A minibinder for a GyrI-like protein from Paenibacillus sonchi

The starting design is a 64-residue minibinder that lies against a GyrI-like domain-containing protein from Paenibacillus sonchi, using its strands, two helices and its tail. The structures and binding outcomes described here come from a prediction model, and none is measured.

Target sequence: MGIRFITTISRNENIAMWQLFNQQIPDTFVGTRYGIFETGATCAADVFNPQSETTAFVGIEFPKEQPILRDMERKTICGGKYARFIHKGIVKDLMQTYHYIWGVWFPKSGYELDNRDDFECYTERFAGENIESSEIDIYFPIK

Starting binder: SEELEKFLRKKRKTKVIIIDGDKETEKEYEFTLLEVVEQVKYLIEQGDKENVNLFFNRGYLEFL

Predicted complex (target, then binder):
């Protein structure tokens, strides 16, 4: 259950949309939170353009049979092969982990990005944005 | 500057788990931002447009 929005590198909407989503969710809802990029493998390899629009989705794990809140959508994460990266540290350092993934790891790994969504997971191991022991999981679909 | 040099040379870690059905393999990597800069420079010099585009398109598009 969550909300879909448009974001770009030049105007990143992710933080604002997380804030909006969290305001709409009662404190009684618990579960893994997901930030999902609906980018295809082909679009990801396109020439860099910081104004290029990407569809994104922020949400929470939600029972299949339970009615969702008004103005929200359901989304299913596809099965298949994934590379899961664990970022340990504060949120301000998350970008450095992404830079390693795309600058070093993928070019050397021999894996190819699959045409499925990539996403971040925020589990009970996520302790807060300024907590050094906090963990965030980052999933990339691979062939 | 000395401050930039410390930032680039700071040792960082990430753990990678390859999930393939019921199989999971795990490896921990240590890296520095200097290593990232050197590798991206190499990709540009080799004309590896796909990996350069992926780095810039994906490396700056994060949720927080």
């Amino acid at each position: 259950m969550g909300i879909r929005f448009i974001t770009t590198i030049s105007r990143n909407e992710n933080i604002a949309m997380w804030q909006l989503f969290n305001q709409q969710i009662p404190d009684t809802f618990v579960g893994t939170r997901y930030g999902i990029f609906e980018t295809g493998a082909t679009c990801a390899a396109d020439v860099f353009n910081p104004q290029s629009e990407t569809t994104a989705f922020v949400g929470i794990e939600f029972p299949k049979e339970q009615p969702i809140l008004r103005d929200m959508e359901r989304k299913t994460i596809c099965g298949g092969k994934y590379a899961r990266f664990i970022h340990k540290g504060i949120v301000k350092d998350l970008m450095q982990t992404y830079h390693y993934i795309w600058g070093v790891w993928f070019p050397k790994s021999g894996y190819e990005l699959d045409n499925r969504d990539d996403f971040e997971c925020y589990t009970e191991r996520f302790a807060g944005e300024n907590i050094e022991s906090s963990e965030i999981d980052i999933y990339f679909p691979i062939k | 500057s000395e401050e930039l040099e410390k930032f680039l040379r700071k040792k960082r870690k990430t753990k990678v788990i390859i999930i393939d059905g019921d199989k999971e393999t795990e490896k921990e990597y240590e890296f520095t931002l200097l290593e990232v800069v050197e590798q991206v420079k190499y990709l540009i010099e080799q004309g590896d447009k796909e990996n350069v585009n992926l780095f810039f398109n994906r490396g700056y598009l994060e949720f927080l």

Binder Lys15, Ile17 and Ile19 pair backbone to backbone with the target strand running from Tyr82 to Ile86. The binder's second and third helices rest on the target helix bearing His99, Trp102 and Val104, and its tail reaches toward target Phe37. Each step alters the parent sequence, meaning the best design so far. Changed residues are always the binder's.

Step 1 puts arginine in place of Phe7, valine in place of Leu43 and glutamine in place of Asn57. Phe7 grazes target Gln96, Leu43 rests on target Pro107, and Asn57 lies against target Phe48 and hydrogen-bonds to the Asp46 backbone. This binder is predicted to be a much weaker hit than the parent sequence, and is dropped. The pose shifts, Arg7 and Val43 find no lasting contact, and Gln57 touches target Thr39 and Phe48 without the hydrogen bond. The lost contacts may all contribute.

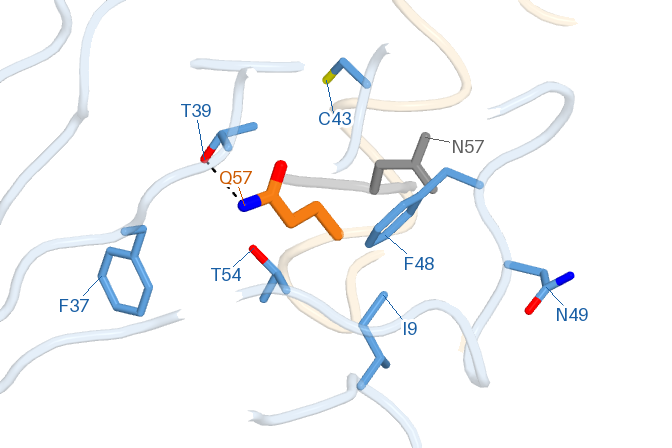
Glutamine in place of Asn57 near target Thr39 and Phe48, with the old side chain gray, the new one orange and target residues blue. Here and below, any dashes link polar atoms that lie close in one sampled model; the text goes by what most predictions agree on, which may be fewer bonds.

Step 2 tries phenylalanine in place of Leu43, the partner of target Pro107. The change is predicted to be binding-neutral, and Leu43 stays. The ring covers the same proline, which suggests that either large nonpolar side chain can serve.

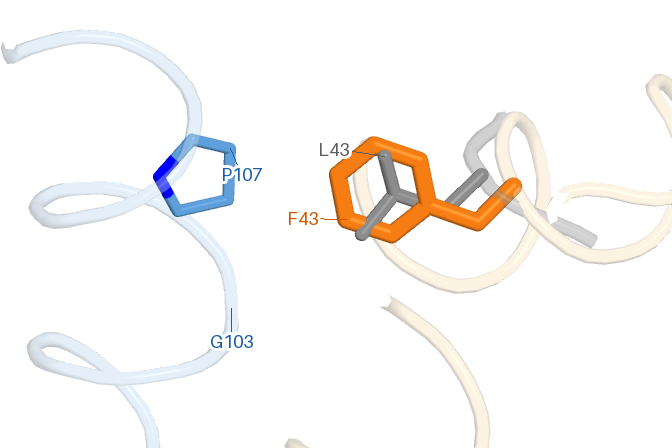
Phenylalanine in place of Leu43, beside target Gly103 and Pro107.

Step 3 puts valine in place of Glu62, which lies against target Tyr98 and makes a backbone hydrogen bond to Asn12. One would expect this variant to bind more tightly than the parent sequence, and it is carried forward. Valine keeps both contacts and adds target Leu94 and Met95, while binder Phe63 gains a backbone bond to target Asn14. An uncharged side chain probably suits this largely nonpolar patch better than a carboxylate, which is costly to strip of water.

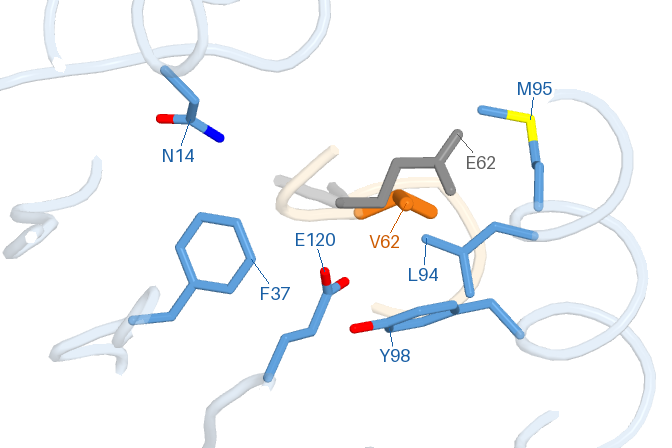
Valine in place of Glu62, among target Leu94, Met95, Tyr98 and Glu120.

Step 4 tests asparagine in place of Leu61, which touches target Ile9, Phe37 and Thr54. The model gives a hit comparable to the parent sequence, so leucine remains. Asparagine reaches only Phe37, suggesting that the other contacts add little.

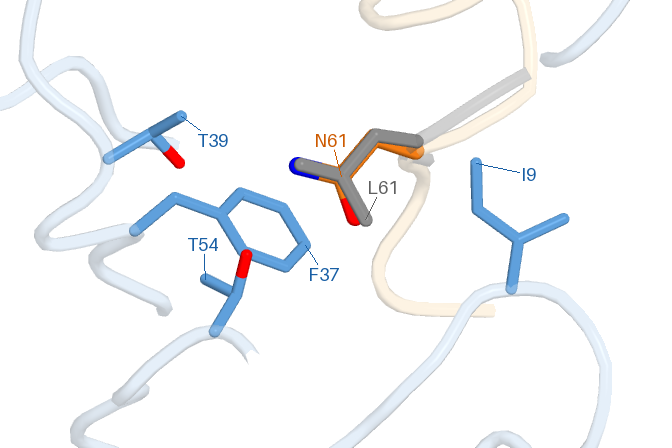
Asparagine in place of Leu61, near target Ile9, Phe37 and Thr54.

Step 5 puts asparagine in place of Phe63, whose ring sits in a target pocket that includes Asn14, Trp18, Gly35, Phe37, Val58 and Glu120. The change is computed to be binding-neutral and is not kept. Asparagine fills less of the pocket but hydrogen-bonds to target Asn14, Trp18 and the Gly35 backbone. These bonds may make up for the lost packing.

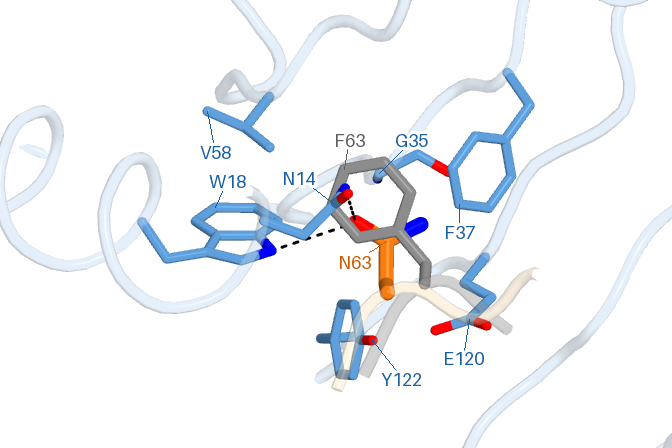
Asparagine in place of Phe63, with target Asn14, Trp18, Gly35 and Phe37.

Step 6 tries phenylalanine in place of Leu54, which leans on target Trp102. One would expect this variant to bind far more weakly, and the parent sequence stands. The ring adds target Cys43, Phe106 and Leu113, but binder Val62 loses target Leu94 and Met95, and Phe63 loses its bond to Asn14. The extra bulk may unseat the tail, at a cost the new contacts cannot repay.

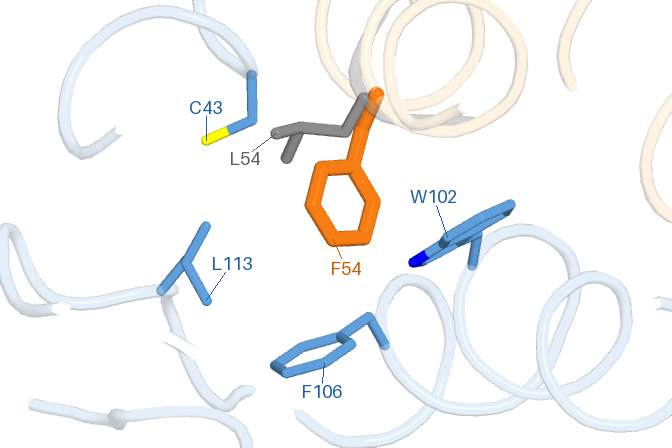
Phenylalanine in place of Leu54, among target Cys43, Trp102, Phe106 and Leu113.

Step 7 puts phenylalanine in place of Leu33, next to target Gln96. This binder is modelled as a comparable hit to the parent sequence and is set aside. The ring also reaches target His99, so there seems to be room here but little reward for filling it.

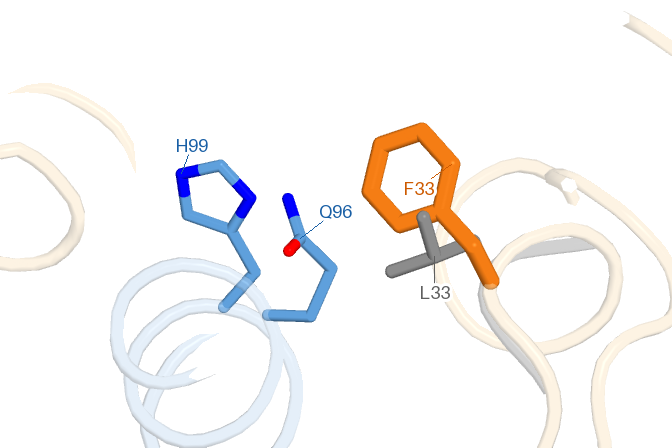
Phenylalanine in place of Leu33, beside target Gln96 and His99.

Step 8 combines asparagine in place of Arg12, phenylalanine in place of Ile17 and leucine in place of Phe31. On the target, Arg12 touches Gln96 and forms a salt bridge with Asp93, Ile17 pairs with Arg84 and touches Ile86, and Phe31 covers Gln96 and Tyr100. The set is a large predicted loss for binding and is discarded. The model cannot place this binder reliably, so there are no contacts to explain the result or single out a change.

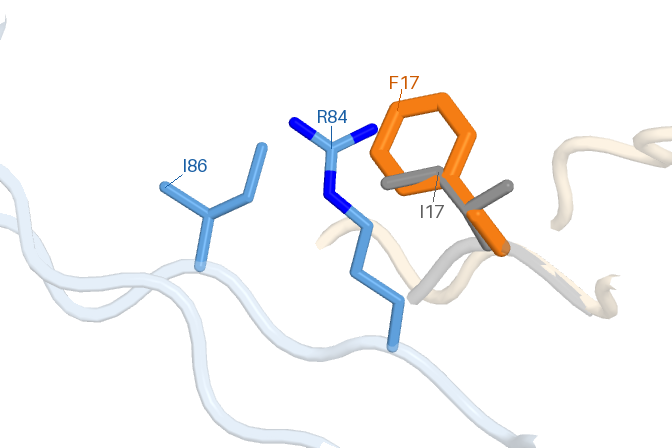
Phenylalanine in place of Ile17, with target Arg84 and Ile86.

Step 9 brings glutamate in place of Asp20, histidine in place of Asn53 and tyrosine in place of Gly59. Asp20 forms a salt bridge with target Lys81, Asn53 skims target Ala45 and Asp46, and the Gly59 backbone hydrogen-bonds to target His99. One would expect weaker binding than from the parent sequence, which is retained. Glu20 keeps the salt bridge and His53 bonds to the Ala45 backbone. Tyr59 meets target Phe37 and Thr54 but gives up the His99 bond, and binder residues 60 to 62 each lose a contact. Crowding by the ring is a plausible cause, though it is not tested alone.

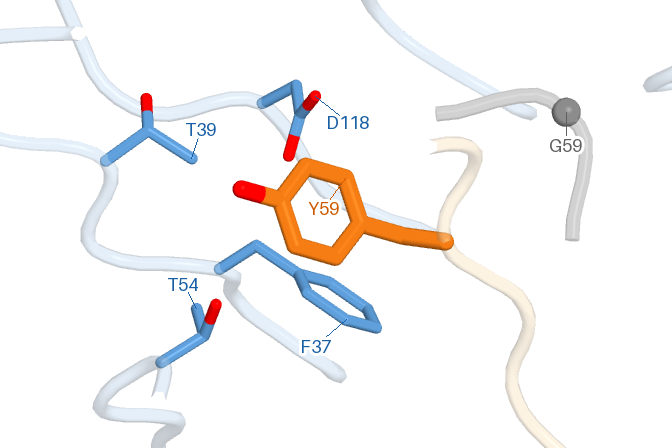
Tyrosine in place of Gly59 near target Phe37 and Thr54, with the old binder laid onto the new pose.

Step 10 puts leucine in place of Phe7, threonine in place of Glu35 and alanine in place of Val36. Phe7 touches target Gln96, Glu35 touches target Val104, and Val36 nestles among target His99, Tyr100 and Val104. This binder is a far weaker predicted hit and goes no further. No dependable pose emerges. Shrinking Val36 could leave a gap between the helices, but the other changes may matter too.

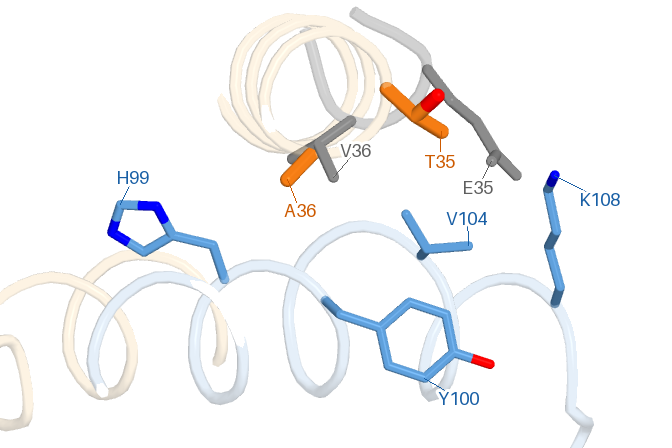
Alanine in place of Val36 and threonine in place of Glu35, with target His99, Tyr100 and Val104.

Step 11 introduces tryptophan in place of Phe31, lysine in place of Asn57 and methionine in place of Phe63. Phe31 covers target Gln96 and Tyr100, Asn57 now only brushes the target around Ala45 and Phe48, and Phe63 occupies the pocket by target Trp18. Together the changes are a predicted gain for binding, and all three enter the parent sequence. Trp31 extends to target Thr97, and Lys57 lies along target Phe48 and bonds to the Asp46 backbone. Met63 keeps most of the pocket contacts and the backbone bonds to target Asn14 and Glu120. The broader ring and firmer loop contact may both help, even as salt bridges to target Asp93 disappear, but the credit cannot be divided.

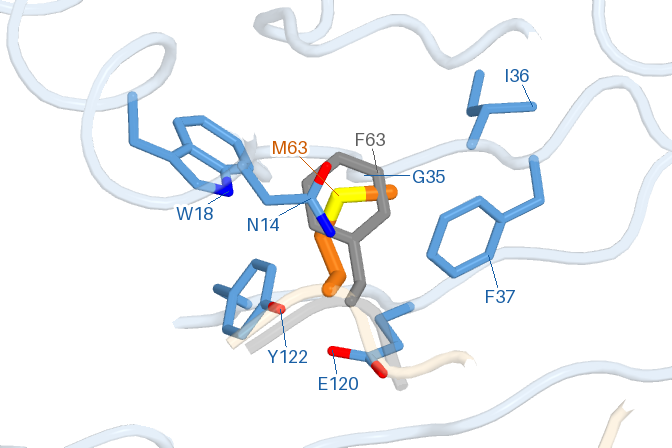
Methionine in place of Phe63, among target Asn14, Trp18, Phe37 and Glu120.

Step 12 tries valine in place of Thr14, which sits against target Phe85 and Tyr100. One would expect the variant to bind about as tightly as the parent sequence, and threonine stays. Valine has a similar shape and touches the same rings, so the hydroxyl appears dispensable.

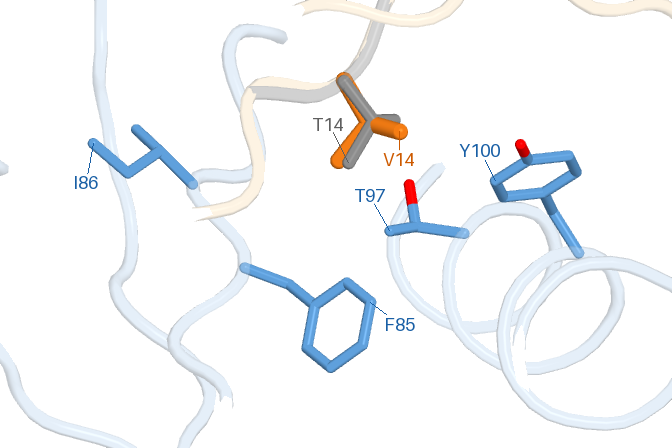
Valine in place of Thr14, beside target Phe85 and Tyr100.

Step 13 puts aspartate in place of Arg12, methionine in place of Lys15 and isoleucine in place of Leu54. Arg12 is now only loosely near target Asp93 and Gln96, Lys15 pairs with target Ile86, and Leu54 leans on target Trp102. This binder is predicted to be a weaker hit and is dropped. Its contacts hardly differ and do not explain the result. Aspartate may be repelled by Asp93, or isoleucine may suit the helix less well than leucine.

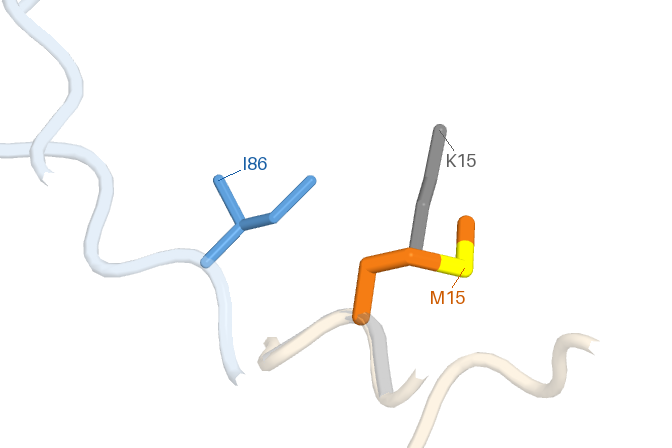
Methionine in place of Lys15, next to target Ile86.

Step 14 tests lysine in place of Glu35, which touches target Val104. The charge reversal is binding-neutral in the model and is not adopted. Lysine makes only glancing contact with Val104, suggesting that this position carries little of the interface.

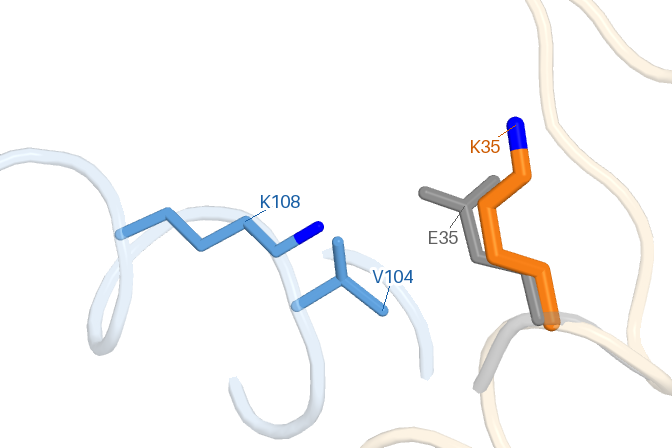
Lysine in place of Glu35, near target Val104 and Lys108.

Step 15 puts tyrosine in place of Arg58, which lies against target Trp102, hydrogen-bonds to Thr39 and forms a salt bridge with Asp118. One would expect this variant to bind more tightly, and it becomes the parent sequence. Tyrosine gives up both polar bonds but packs among target Thr39, Trp102, Leu113 and Phe140, while binder Asn53 and Lys57 settle against target Ala45. A ring probably matches these mostly nonpolar walls better than a flexible, charged chain.

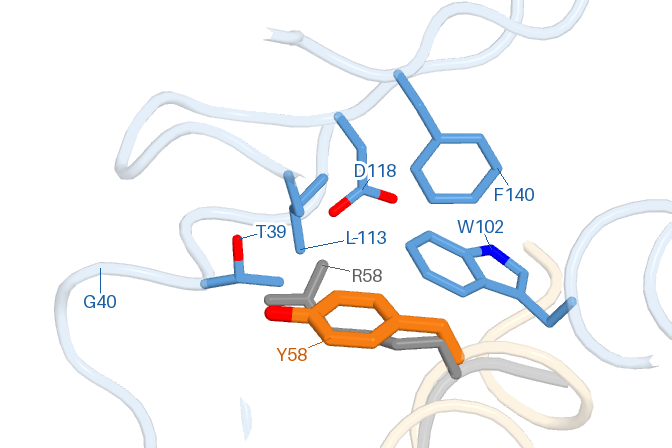
Tyrosine in place of Arg58, among target Thr39, Trp102, Leu113, Asp118 and Phe140.

Step 16 combines asparagine in place of Gln39, serine in place of Gly59 and glutamine in place of Val62. On the target, Gln39 touches Val104, Gly59 bonds to His99, and Val62 contacts Leu94, Met95 and Tyr98. The predicted hit is comparable to the parent sequence, which stands. Asn39 bonds to the target Gly103 backbone, Ser59 still bonds to His99, and Gln62 keeps Met95 and Tyr98. This fits a need for small size at 59 and no charge at 62, although the changes could offset one another.

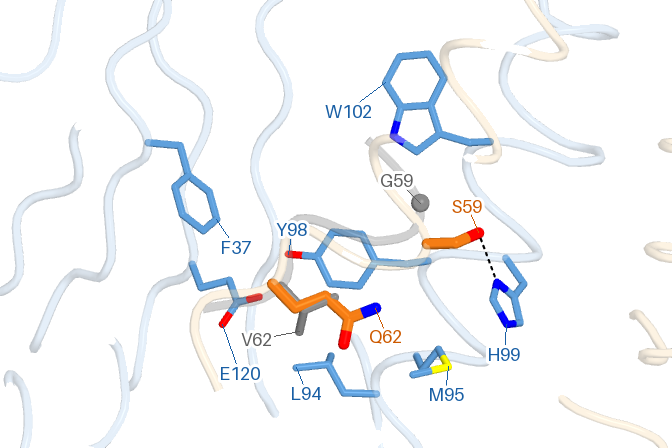
Glutamine in place of Val62 and serine in place of Gly59, near target Met95, Tyr98 and His99.

Step 17 tries valine in place of Ile18, which touches target Ala83, Trp105, Tyr111 and Ile142. The change is predicted to be binding-neutral, and isoleucine remains. Valine keeps only Trp105 and Tyr111, which may be the contacts that matter.

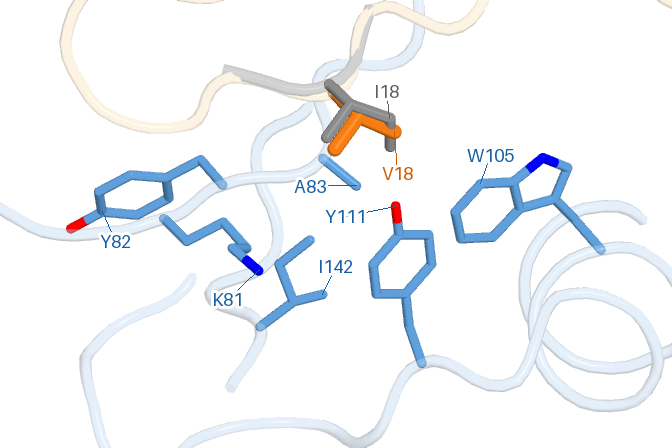
Valine in place of Ile18, among target Ala83, Trp105, Tyr111 and Ile142.

Step 18 puts arginine in place of Lys15, the strand partner of target Ile86. One would expect about equally tight binding, and lysine stays. The contacts with Ile86 persist, as is natural for a pairing made through the backbone.

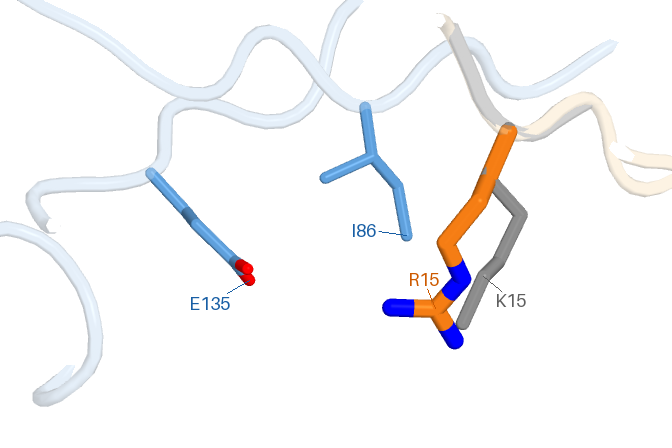
Arginine in place of Lys15, near target Ile86 and Glu135.

Step 19 brings tryptophan in place of Ile17, isoleucine in place of Asn51 and tyrosine in place of Leu61. On the target, Ile17 lies over Arg84 and Ile86, Asn51 touches Pro107, and Leu61 contacts Ile9, Phe37 and Phe48. This binder is a much weaker predicted hit and is discarded. Trp17 keeps the strand pairing but loses Ile86, Ile51 adds Trp102, and Tyr61 spreads to Thr7 and Thr8 and bonds to Thr54. Binder Asn53 and Lys57 lose contacts with the target loop around Ala45. The added bulk may displace the third helix, but no single change can be blamed.

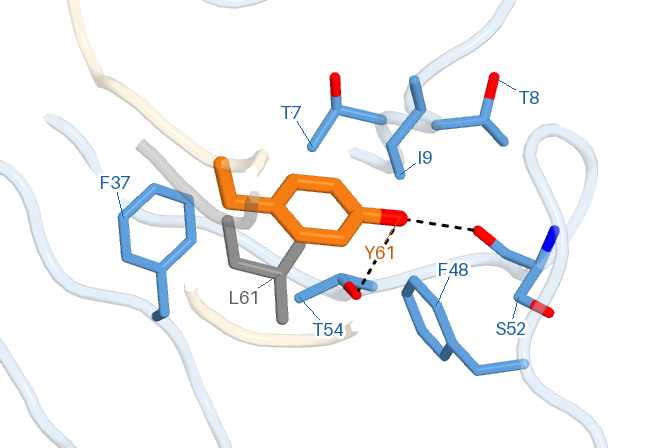
Tyrosine in place of Leu61, among target Thr7, Ile9, Phe37, Phe48 and Thr54.

The best design is the one from step 15, carrying Trp31, Lys57, Tyr58, Val62 and Met63. Its interface is modelled with confidence, and it is predicted to bind far better than the starting design.

Final binder: SEELEKFLRKKRKTKVIIIDGDKETEKEYEWTLLEVVEQVKYLIEQGDKENVNLFFKYGYLVML

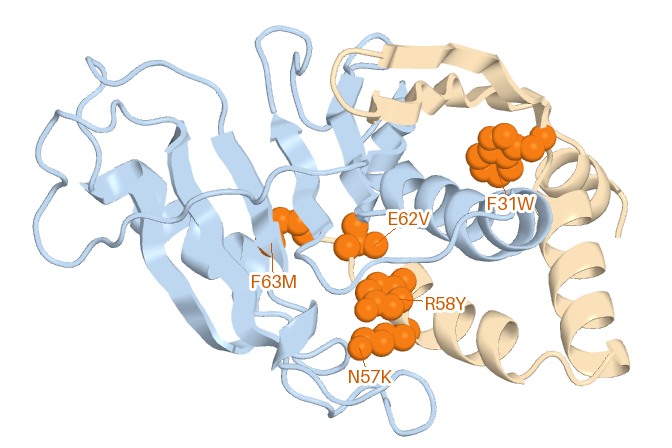
The whole final complex, with the target pale blue, the binder pale orange and side chains that differ from the start as orange spheres.

The predictions favor a binder that pairs residues 15 to 19 with the target strand and covers the target helix with nonpolar side chains, including an aromatic at 31, valine at 36 and leucine or phenylalanine at 43. The clearest preferences are tyrosine at binder position 58, against target Trp102, Leu113 and Phe140, and an uncharged residue such as valine at 62, against target Met95 and Tyr98. Tryptophan at 31, lysine at 57 and methionine at 63 are favored as a set, and the pocket around 63 also accepts a hydrogen-bonding asparagine.

The predictions also favor keeping leucine at binder position 54 and a small residue at 59. Phenylalanine at 54 is the clearest thing to avoid. Aromatics at 17, 59 or 61, alanine at 36 and the loss of Phe7 or Arg12 are suspect, though each appears only alongside other changes. Extra contacts alone do not improve predicted binding, and bulk seems to help only where the third helix and tail stay seated.